Interviewer: The target is an IS200/IS605 family transposase: MKLISGSHRVGQSVYHFEWCPKYRYHMFKRDENKKLCEKILKEIAERHGIIIIEMAVMPDHIHLVVEIPPTMSISQAFHLLKGASSYELFKRQPKFRLRYPRGHFWSPGKFYRTVGDADAETTINYVKNHKIHQTTLTNFSPASASSC

The starting minibinder is: DVERLLREFRRVFREFRELLRNSGHDWRRRMEYLDEFDRLYDQLKRLAEAAGDRDLLKLINYLLAQVYEAGEEWEARDDEEEEDEEERRRRRRR

The predicted pose of the binder on its target:
């Protein structure tokens, strides 16, 4: 973020979104389901002009670091990504209804925050390293763990 | 015909909220409404992009976010009802 020299983007908000499957089931343990979720989130973000800076689809939770267009609020971006992804997951993989017969893919809990320029690189690296080091939410982000 | 599509979007949203209130567990109908919202959104988005109308893009993103938020709110209430039913069942078991 601050590495963009000569730009006033330094004050632009970067947001960290986090949510999990209902009951915190390991819905994305299989690579097929992980890739489906990633594809869906990328398509939704592109549709609405949301820029995904970094994404980690873990077996039992999702991390996104995003930039949001001026046409929407952080709450709107969060609900578009979360709500549309639930709909698309059930539409593209109806077998998920065996695990979720009531049709609720995601836990209703939510976590999103602005990430200041000083924190942006740290947050992006945290999300990247989830794929490599298996960092748990209980060790780093207790608020998001409690909302799931 | 932006105005007509916006009126249709708002009408469908009222019907969707009635569905959630009266028959929220009807997942087939919920999915049918979500398909309709996607269709209307895409039509409005194409018109907004062709006209360079940023205010329309802002409005339709807001409206679609409201649709998903309403669904999420209903789901949270339904989860609470399920938990309350489980608690009552445990109490009656003794």
């Amino acid at each position: 973020m601050k590495l963009i020299s000569g730009s006033h983007r330094v004050g632009q908000s970067v947001y960290h979104f986090e949510w999990c499957p209902k009951y915190r089931y390991h819905m994305f343990k299989r690579d097929e389901n992980k890739k489906l979720c990633e594809k869906i989130l990328k398509e939704i973000a592109e549709r609405h002009g949301i820029i995904i800076i970094e994404m980690a689809v873990m077996p039992d939770h999702i991390h996104l670091v995003v930039e949001i267009p001026p046409t929407m609020s952080i709450s709107q971006a969060f609900h578009l990504l979360k709500g549309a992804s639930s709909y698309e997951l059930f539409k593209r993989q109806p077998k998920f209804r065996l695990r979720y017969p009531r049709g609720h893919f995601w836990s209703p809990g939510k976590f999103y925050r602005t990430v200041g320029d000083a924190d942006a690189e740290t947050t992006i690296n945290y999300v990247k390293n989830h794929k490599i080091h298996q960092t748990t939410l209980t060790n780093f982000s207790p608020a998001s763990a409690s909302s799931c | 015909d932006v105005e007509r599509l916006l009126r249709e979007f708002r009408r469908v949203f009222r019907e969707f909220r009635e569905l959630l209130r009266n028959s929220g567990h009807d997942w087939r109908r919920r999915m049918e409404y979500l398909d309709e919202f996607d269709r209307l959104y895409d039509q409005l988005k194409r018109l907004a992009e062709a006209a360079g109308d940023r205010d329309l893009l802002k409005l339709i993103n807001y409206l679609l976010a409201q649709v998903y938020e309403a669904g999420e709110e209903w789901e949270a209430r339904d989860d609470e009802e399920e938990e309350d039913e489980e608690e009552r069942r445990r109490r009656r078991r003794r």

Designer: All structures and outcomes here come from computed models of the interface, not from measurements.

Interviewer: Does a binder with E69R, E75R and E82P gain or lose affinity?

Designer: It loses a great deal of predicted affinity. The binder's Glu69 and Glu75 originally rest against target His79 and His104, while its Glu82 hydrogen-bonds to target Tyr23 and forms a salt bridge with Arg102. The variant cannot be placed reliably, perhaps because it brings positive charge to an already basic surface.

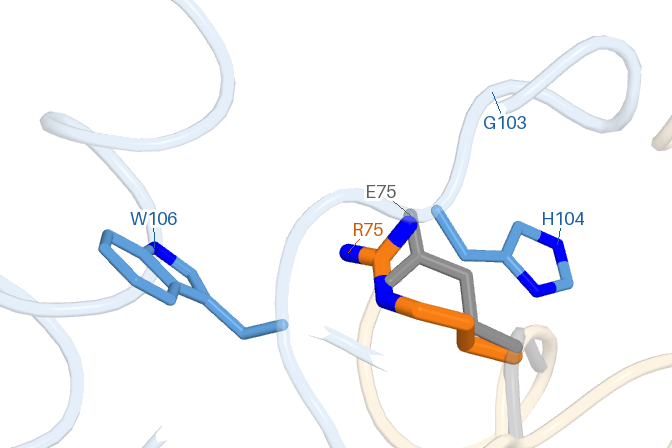
E75R overlaid on the earlier pose, with the old side chain gray, the new one orange, and target Gly103, His104 and Trp106 blue. In every panel, a dashed line is a polar contact in that particular model; some don't hold up in repeat predictions, and the text doesn't count them.

Interviewer: Is E69K alone better, worse or the same?

Designer: Far worse, in the prediction. Glutamate lies against target His79, whereas lysine leaves no dependable binding arrangement. One charge reversal is enough, which suggests that this spot disfavors positive side chains.

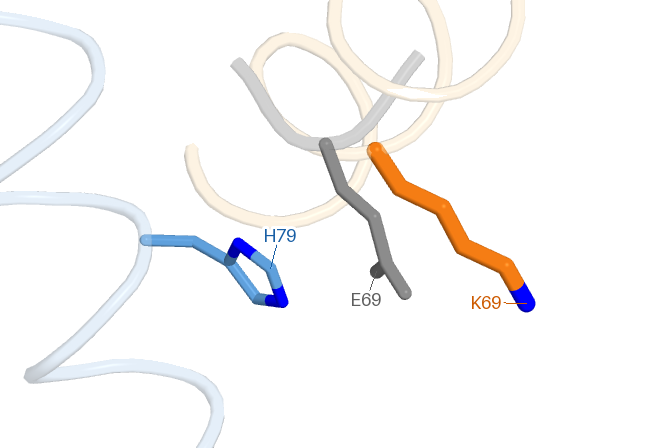
E69K overlaid on the earlier pose, beside target His79.

Interviewer: Would a variant with K45E, E72F and E75P beat the baseline?

Designer: Probably not; it is expected to fall far short. In the baseline, binder Lys45 hydrogen-bonds to the backbone of target Arg47, binder Glu72 to target His79, and binder Glu75 touches target His104. The variant's placement is uncertain. Proline may disrupt the binder's third helix, but the changes cannot be separated.

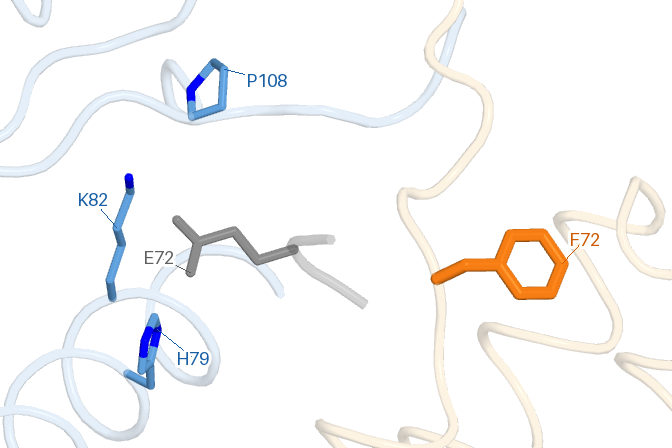
E72F overlaid on the earlier pose, with target His79, Lys82 and Pro108.

Interviewer: Are Y62Q, A65M and D79N likely to hurt the interaction?

Designer: Yes, they are predicted to hurt it badly. Binder Tyr62 only grazes target Gln76, but binder Ala65 fits against target Gln76 and Leu80, and binder Asp79 bonds with target Lys22 and His104. Methionine might crowd the helix, and asparagine lacks the charge for a salt bridge, though no trustworthy pose confirms either.

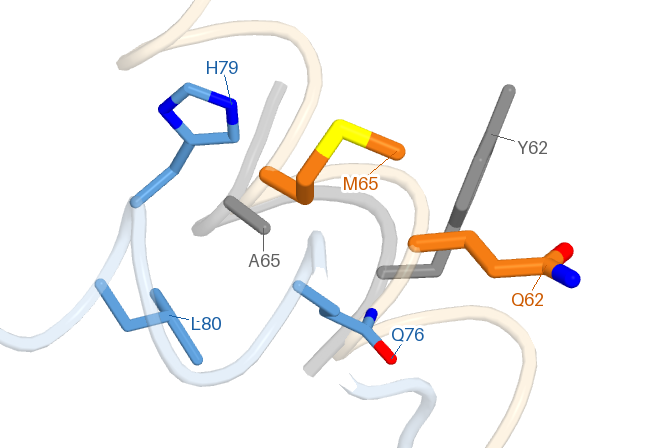
A65M and Y62Q, with target Gln76, His79 and Leu80.

Interviewer: Suppose Y62Q, L64M and E75L are introduced. What happens?

Designer: Modelled binding weakens. Methionine barely reaches target Leu80, where leucine sits snugly. The binder's Leu75 still meets target His104, but its Trp74 no longer does. Looser packing along this helix may outweigh a new contact between binder Trp27 and target Phe90.

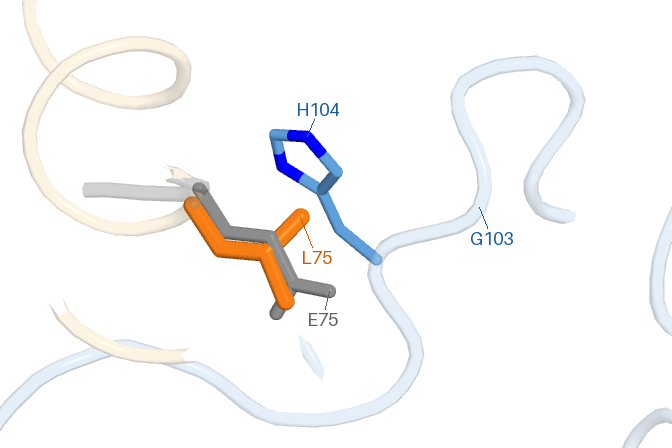
E75L, with target Gly103 and His104.

Interviewer: Is binding lower or higher after M31Y?

Designer: Higher, as predicted, so this becomes the baseline. Methionine, in the binder's second helix, touches target Tyr87 and Lys91. Tyrosine keeps the first, trades the second for target Phe90 and hydrogen-bonds to Arg97. A ring tipped with a hydroxyl plausibly suits an aromatic patch with a polar edge.

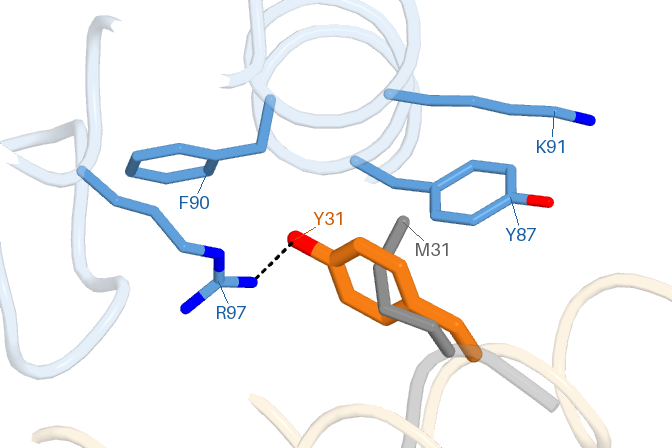
M31Y, with target Tyr87, Phe90, Lys91 and Arg97.

Interviewer: Does combining W27F, Y31M and E69I gain or lose affinity?

Designer: It gains predicted affinity, and all three carry forward, including the return to methionine. Where tryptophan meets target Arg97, phenylalanine also reaches Phe90 and Gly103. Binder Met31 gives up the hydrogen bond but touches target Tyr87, Phe90 and Lys91. Binder Ile69 extends from target His79 to Gln76 and Leu80.

The binder shifts, its Arg30 bonding to the backbone of target Arg102 and Gly103, and its Asp38 leaving target Arg47 for Tyr87. Broader nonpolar packing may explain the gain, but no single change can take the credit.

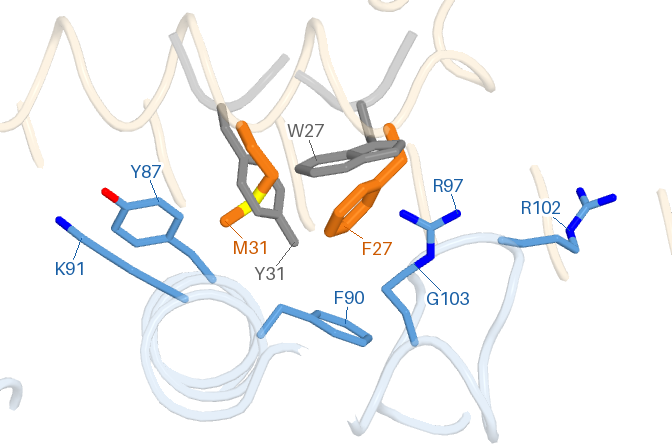
Y31M and W27F, with target Tyr87, Phe90, Lys91, Arg97, Arg102 and Gly103.

Interviewer: Is E72R better, worse or the same as that baseline?

Designer: Far worse, by the prediction. Binder Glu72 hydrogen-bonds to target His79 and forms a salt bridge with Lys82, which would presumably repel arginine. The binder adopts a different pose, leaving the arginine against target Pro101 and the similarly charged Arg102.

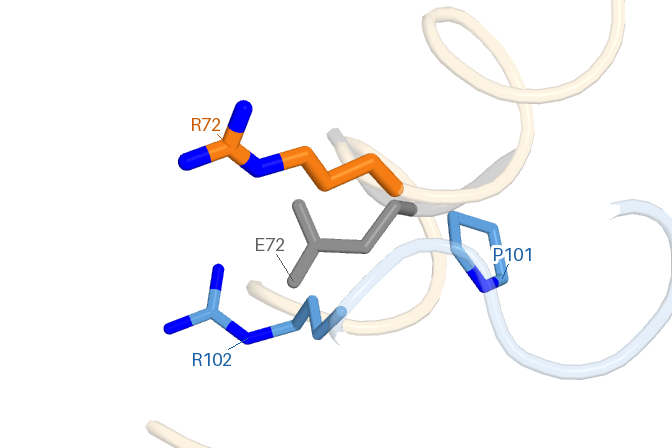
E72R, with the old binder overlaid on the new pose, near target Pro101 and Arg102.

Interviewer: Would E82H beat the baseline?

Designer: Probably not; they are predicted to be about even, so glutamate stays. It forms salt bridges with target Lys22 and Arg102, while histidine merely brushes Arg102. The contacts do not explain why that loss costs so little.

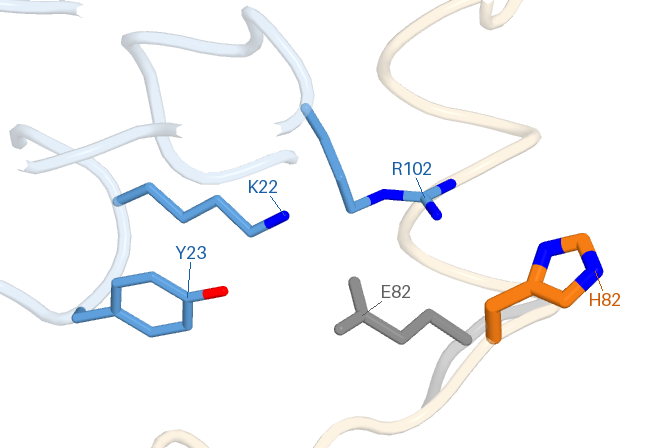
E82H, with target Lys22, Tyr23 and Arg102.

Interviewer: Is Y68F likely to hurt the interaction?

Designer: Yes, the computed loss is large. Both rings lie against target Leu80, Gly83, Ala84 and Tyr87, so local contacts do not account for it. Elsewhere, binder Phe27 loses target Phe90, Arg97 and Gly103. The hydroxyl may help seat the binder as a whole.

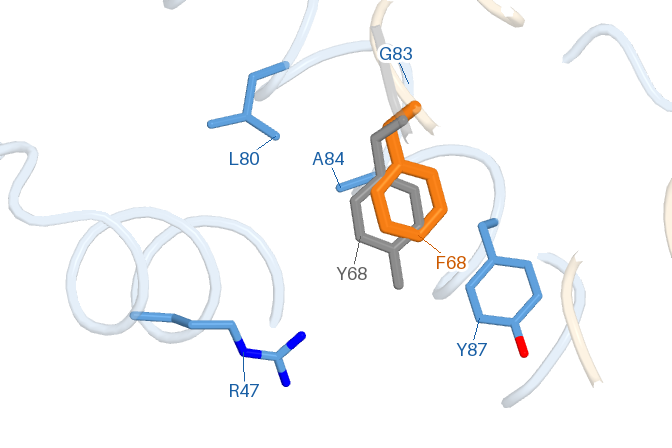
Y68F, with target Arg47, Leu80, Gly83, Ala84 and Tyr87.

Interviewer: Suppose I69L is introduced. What happens to binding?

Designer: Little change is expected, and isoleucine stays. It covers target Gln76, His79 and Leu80, while leucine only skims His79. Rearrangements may compensate: binder Asp35 settles against target Tyr87, and binder Asp38 trades target Tyr87 and Lys91 for Arg47.

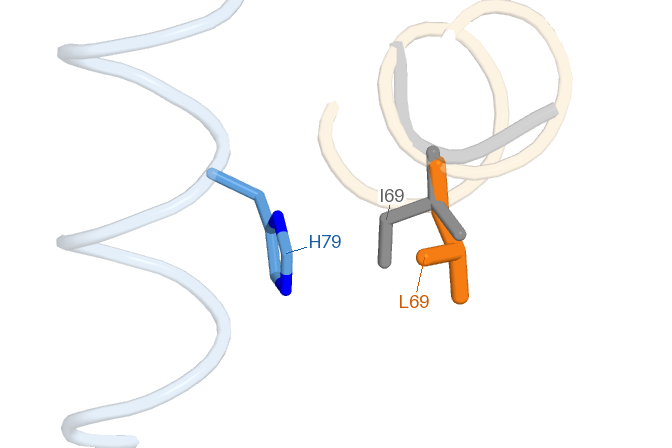
I69L, with the old binder overlaid on the new pose, beside target His79.

Interviewer: Is binding lower or higher after H25R, Y68F and E72D?

Designer: Much lower in the model. Arginine replaces a glancing histidine contact with a like charge near target Arg102. The shorter aspartate keeps the hydrogen bond to target His79 but loses the Lys82 salt bridge. Binder Phe68 keeps its neighbors, yet binder Phe27 loses target Phe90 and binder Arg30 loses its backbone bonds. Since Y68F is damaging alone, the others' share is unclear.

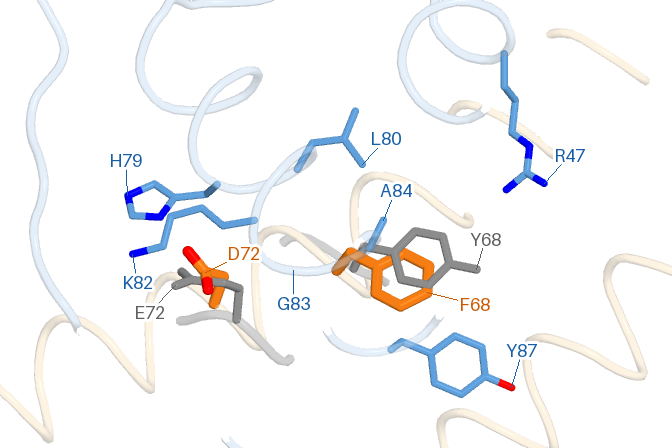
Y68F and E72D, with target His79, Leu80, Lys82, Gly83, Ala84 and Tyr87.

Interviewer: Does a variant with N61D, Y68L and E72D gain or lose affinity?

Designer: It loses heavily in predicted affinity. Binder position 61 gives up hydrogen bonds to target Arg47 and His48. Leucine retains target Leu80 and Ala84 but misses Gly83 and Tyr87, and binder Asp72 again lacks the salt bridge. The binder's Met31 and Asp35 also release target Lys91. The smaller side chains may simply lack the reach.

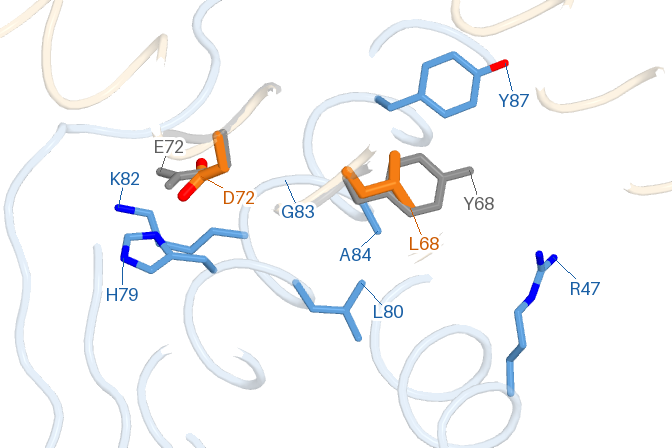
Y68L and E72D, with target Arg47, His79, Leu80, Lys82, Ala84 and Tyr87.

Interviewer: Is L34M better, worse or the same?

Designer: About the same in the prediction, so leucine stays. Either side chain rests on target Tyr87, suggesting that nonpolar contact matters more here than exact shape. Binder Asn61 loses its backbone hydrogen bond to target His48 without evident cost.

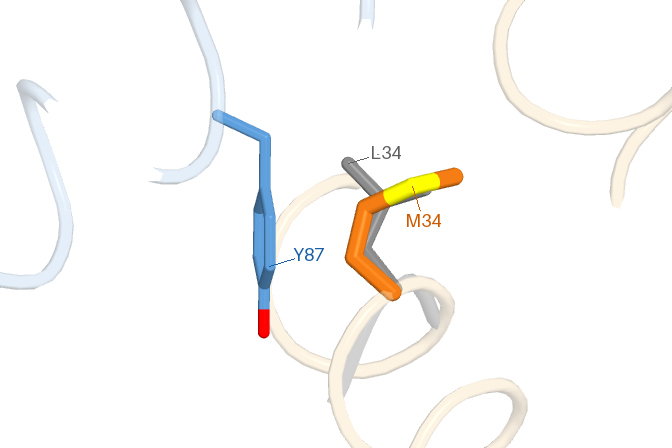
L34M, beside target Tyr87.

Interviewer: Would L34W, Q66Y and I69V together beat the baseline?

Designer: Probably not; modelled binding is about even, and none is kept. Tryptophan still meets target Tyr87, binder position 66 loses its faint touch on target Gln76, and valine retains only target His79. Binder Asp38 moves from target Tyr87 to Arg47, and binder Tyr41 hydrogen-bonds to target His48, perhaps offsetting the reduced packing.

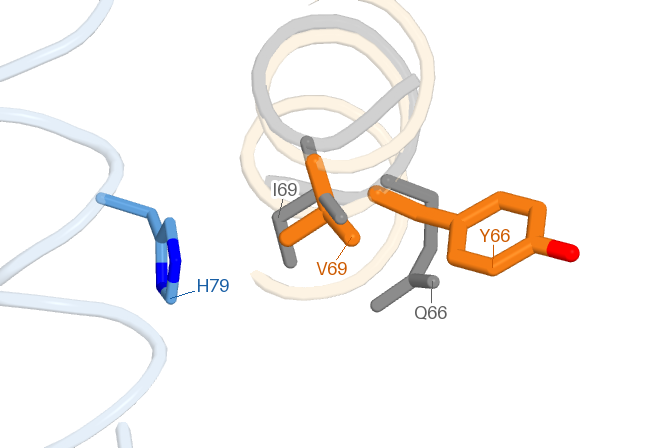
I69V and Q66Y, with the old binder overlaid on the new pose, near target His79.

Interviewer: Are A76E, D78N and R88Y likely to hurt the interaction?

Designer: No, they are predicted to help, and this becomes the baseline. Where alanine touches target Pro108, glutamate hydrogen-bonds to His79 and forms a salt bridge with Lys110. Binder position 88, previously without a steady partner, lays its tyrosine against target Arg99. Asparagine gives up the aspartate's contacts with target Arg102 and His104, but binder Phe27 picks up the former and binder Glu75 hydrogen-bonds to the latter. Together these gains seem to outweigh losses at binder Asp35 and Asp38.

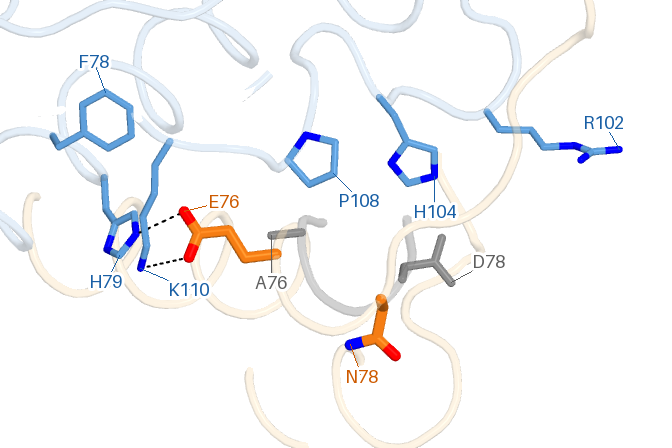
A76E and D78N, with target His79, Arg102, His104, Pro108 and Lys110.

Interviewer: Suppose L59E, Y88R and R90G are introduced. What happens?

Designer: Predicted binding hardly changes, and the baseline stands. Binder positions 59 and 90 have no lasting target contact either way. Restoring binder Arg88 removes the contact with target Arg99, hinting that the tyrosine is dispensable, although the accompanying changes could mask a cost.

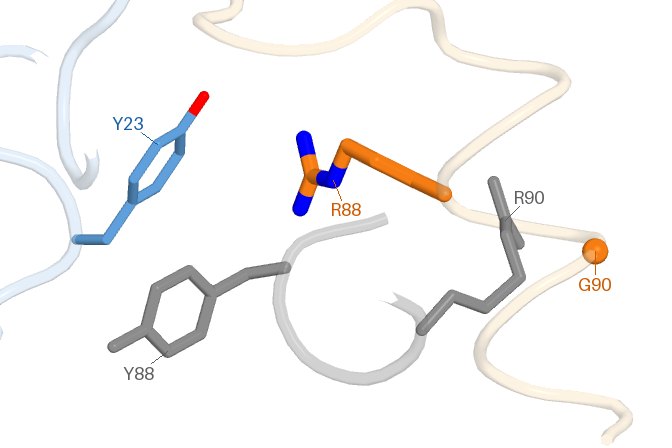
Y88R and R90G, with the old binder overlaid on the new pose and target Tyr23 shown.

Interviewer: Is binding lower or higher after F27I?

Designer: Lower, according to the prediction. Phenylalanine spans target Phe90, Arg97, Pro101, Arg102 and Gly103, whereas isoleucine reaches only Arg102. The pose shifts, binder Arg30 loses its bonds to the target backbone, and binder Met31 leaves target Phe90. The flat ring probably braces this region in a way a branched chain cannot.

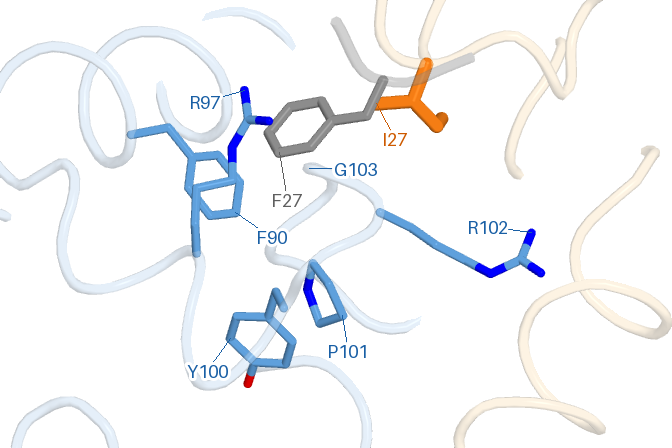
F27I, with target Phe90, Arg97, Tyr100, Pro101, Arg102 and Gly103.

Interviewer: Which design is best overall?

Designer: The one carrying W27F, E69I, A76E, D78N and R88Y. It is predicted to bind far better than the start, with a confidently modelled interface: DVERLLREFRRVFREFRELLRNSGHDFRRRMEYLDEFDRLYDQLKRLAEAAGDRDLLKLINYLLAQVYIAGEEWEERNDEEEEDEEEYRRRRRR

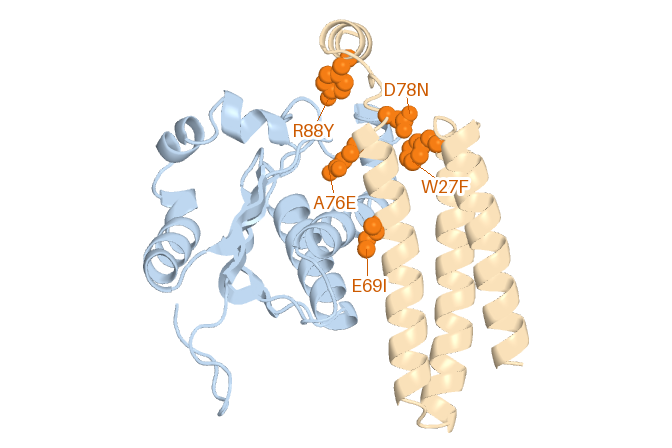
The final complex, with the target pale blue, the binder pale orange and side chains that differ from the start as orange spheres.

Interviewer: What does this target want from a binder?

Designer: The predictions favor aromatic anchors bordered by acidic side chains. The binder's Phe27 fits between target Phe90 and the loop around Arg102, and its Tyr68, hydroxyl included, lies along the target helix from Leu80 to Tyr87. Supporting them are methionine or tyrosine at binder position 31 and nonpolar residues at 34 and 69, where exact shape seems less important.

They also favor glutamate at binder position 72, long enough to pair with target Lys82, and probably at 76, facing target Lys110, although that change is never isolated. Binder positions 82 and 88 appear more forgiving.

The predictions argue against positive charge at binder positions 69 and 72, against trading the ring at 27 for isoleucine, and against trimming the tyrosine at 68. Less certainly, they disfavor proline or crowding in the third helix.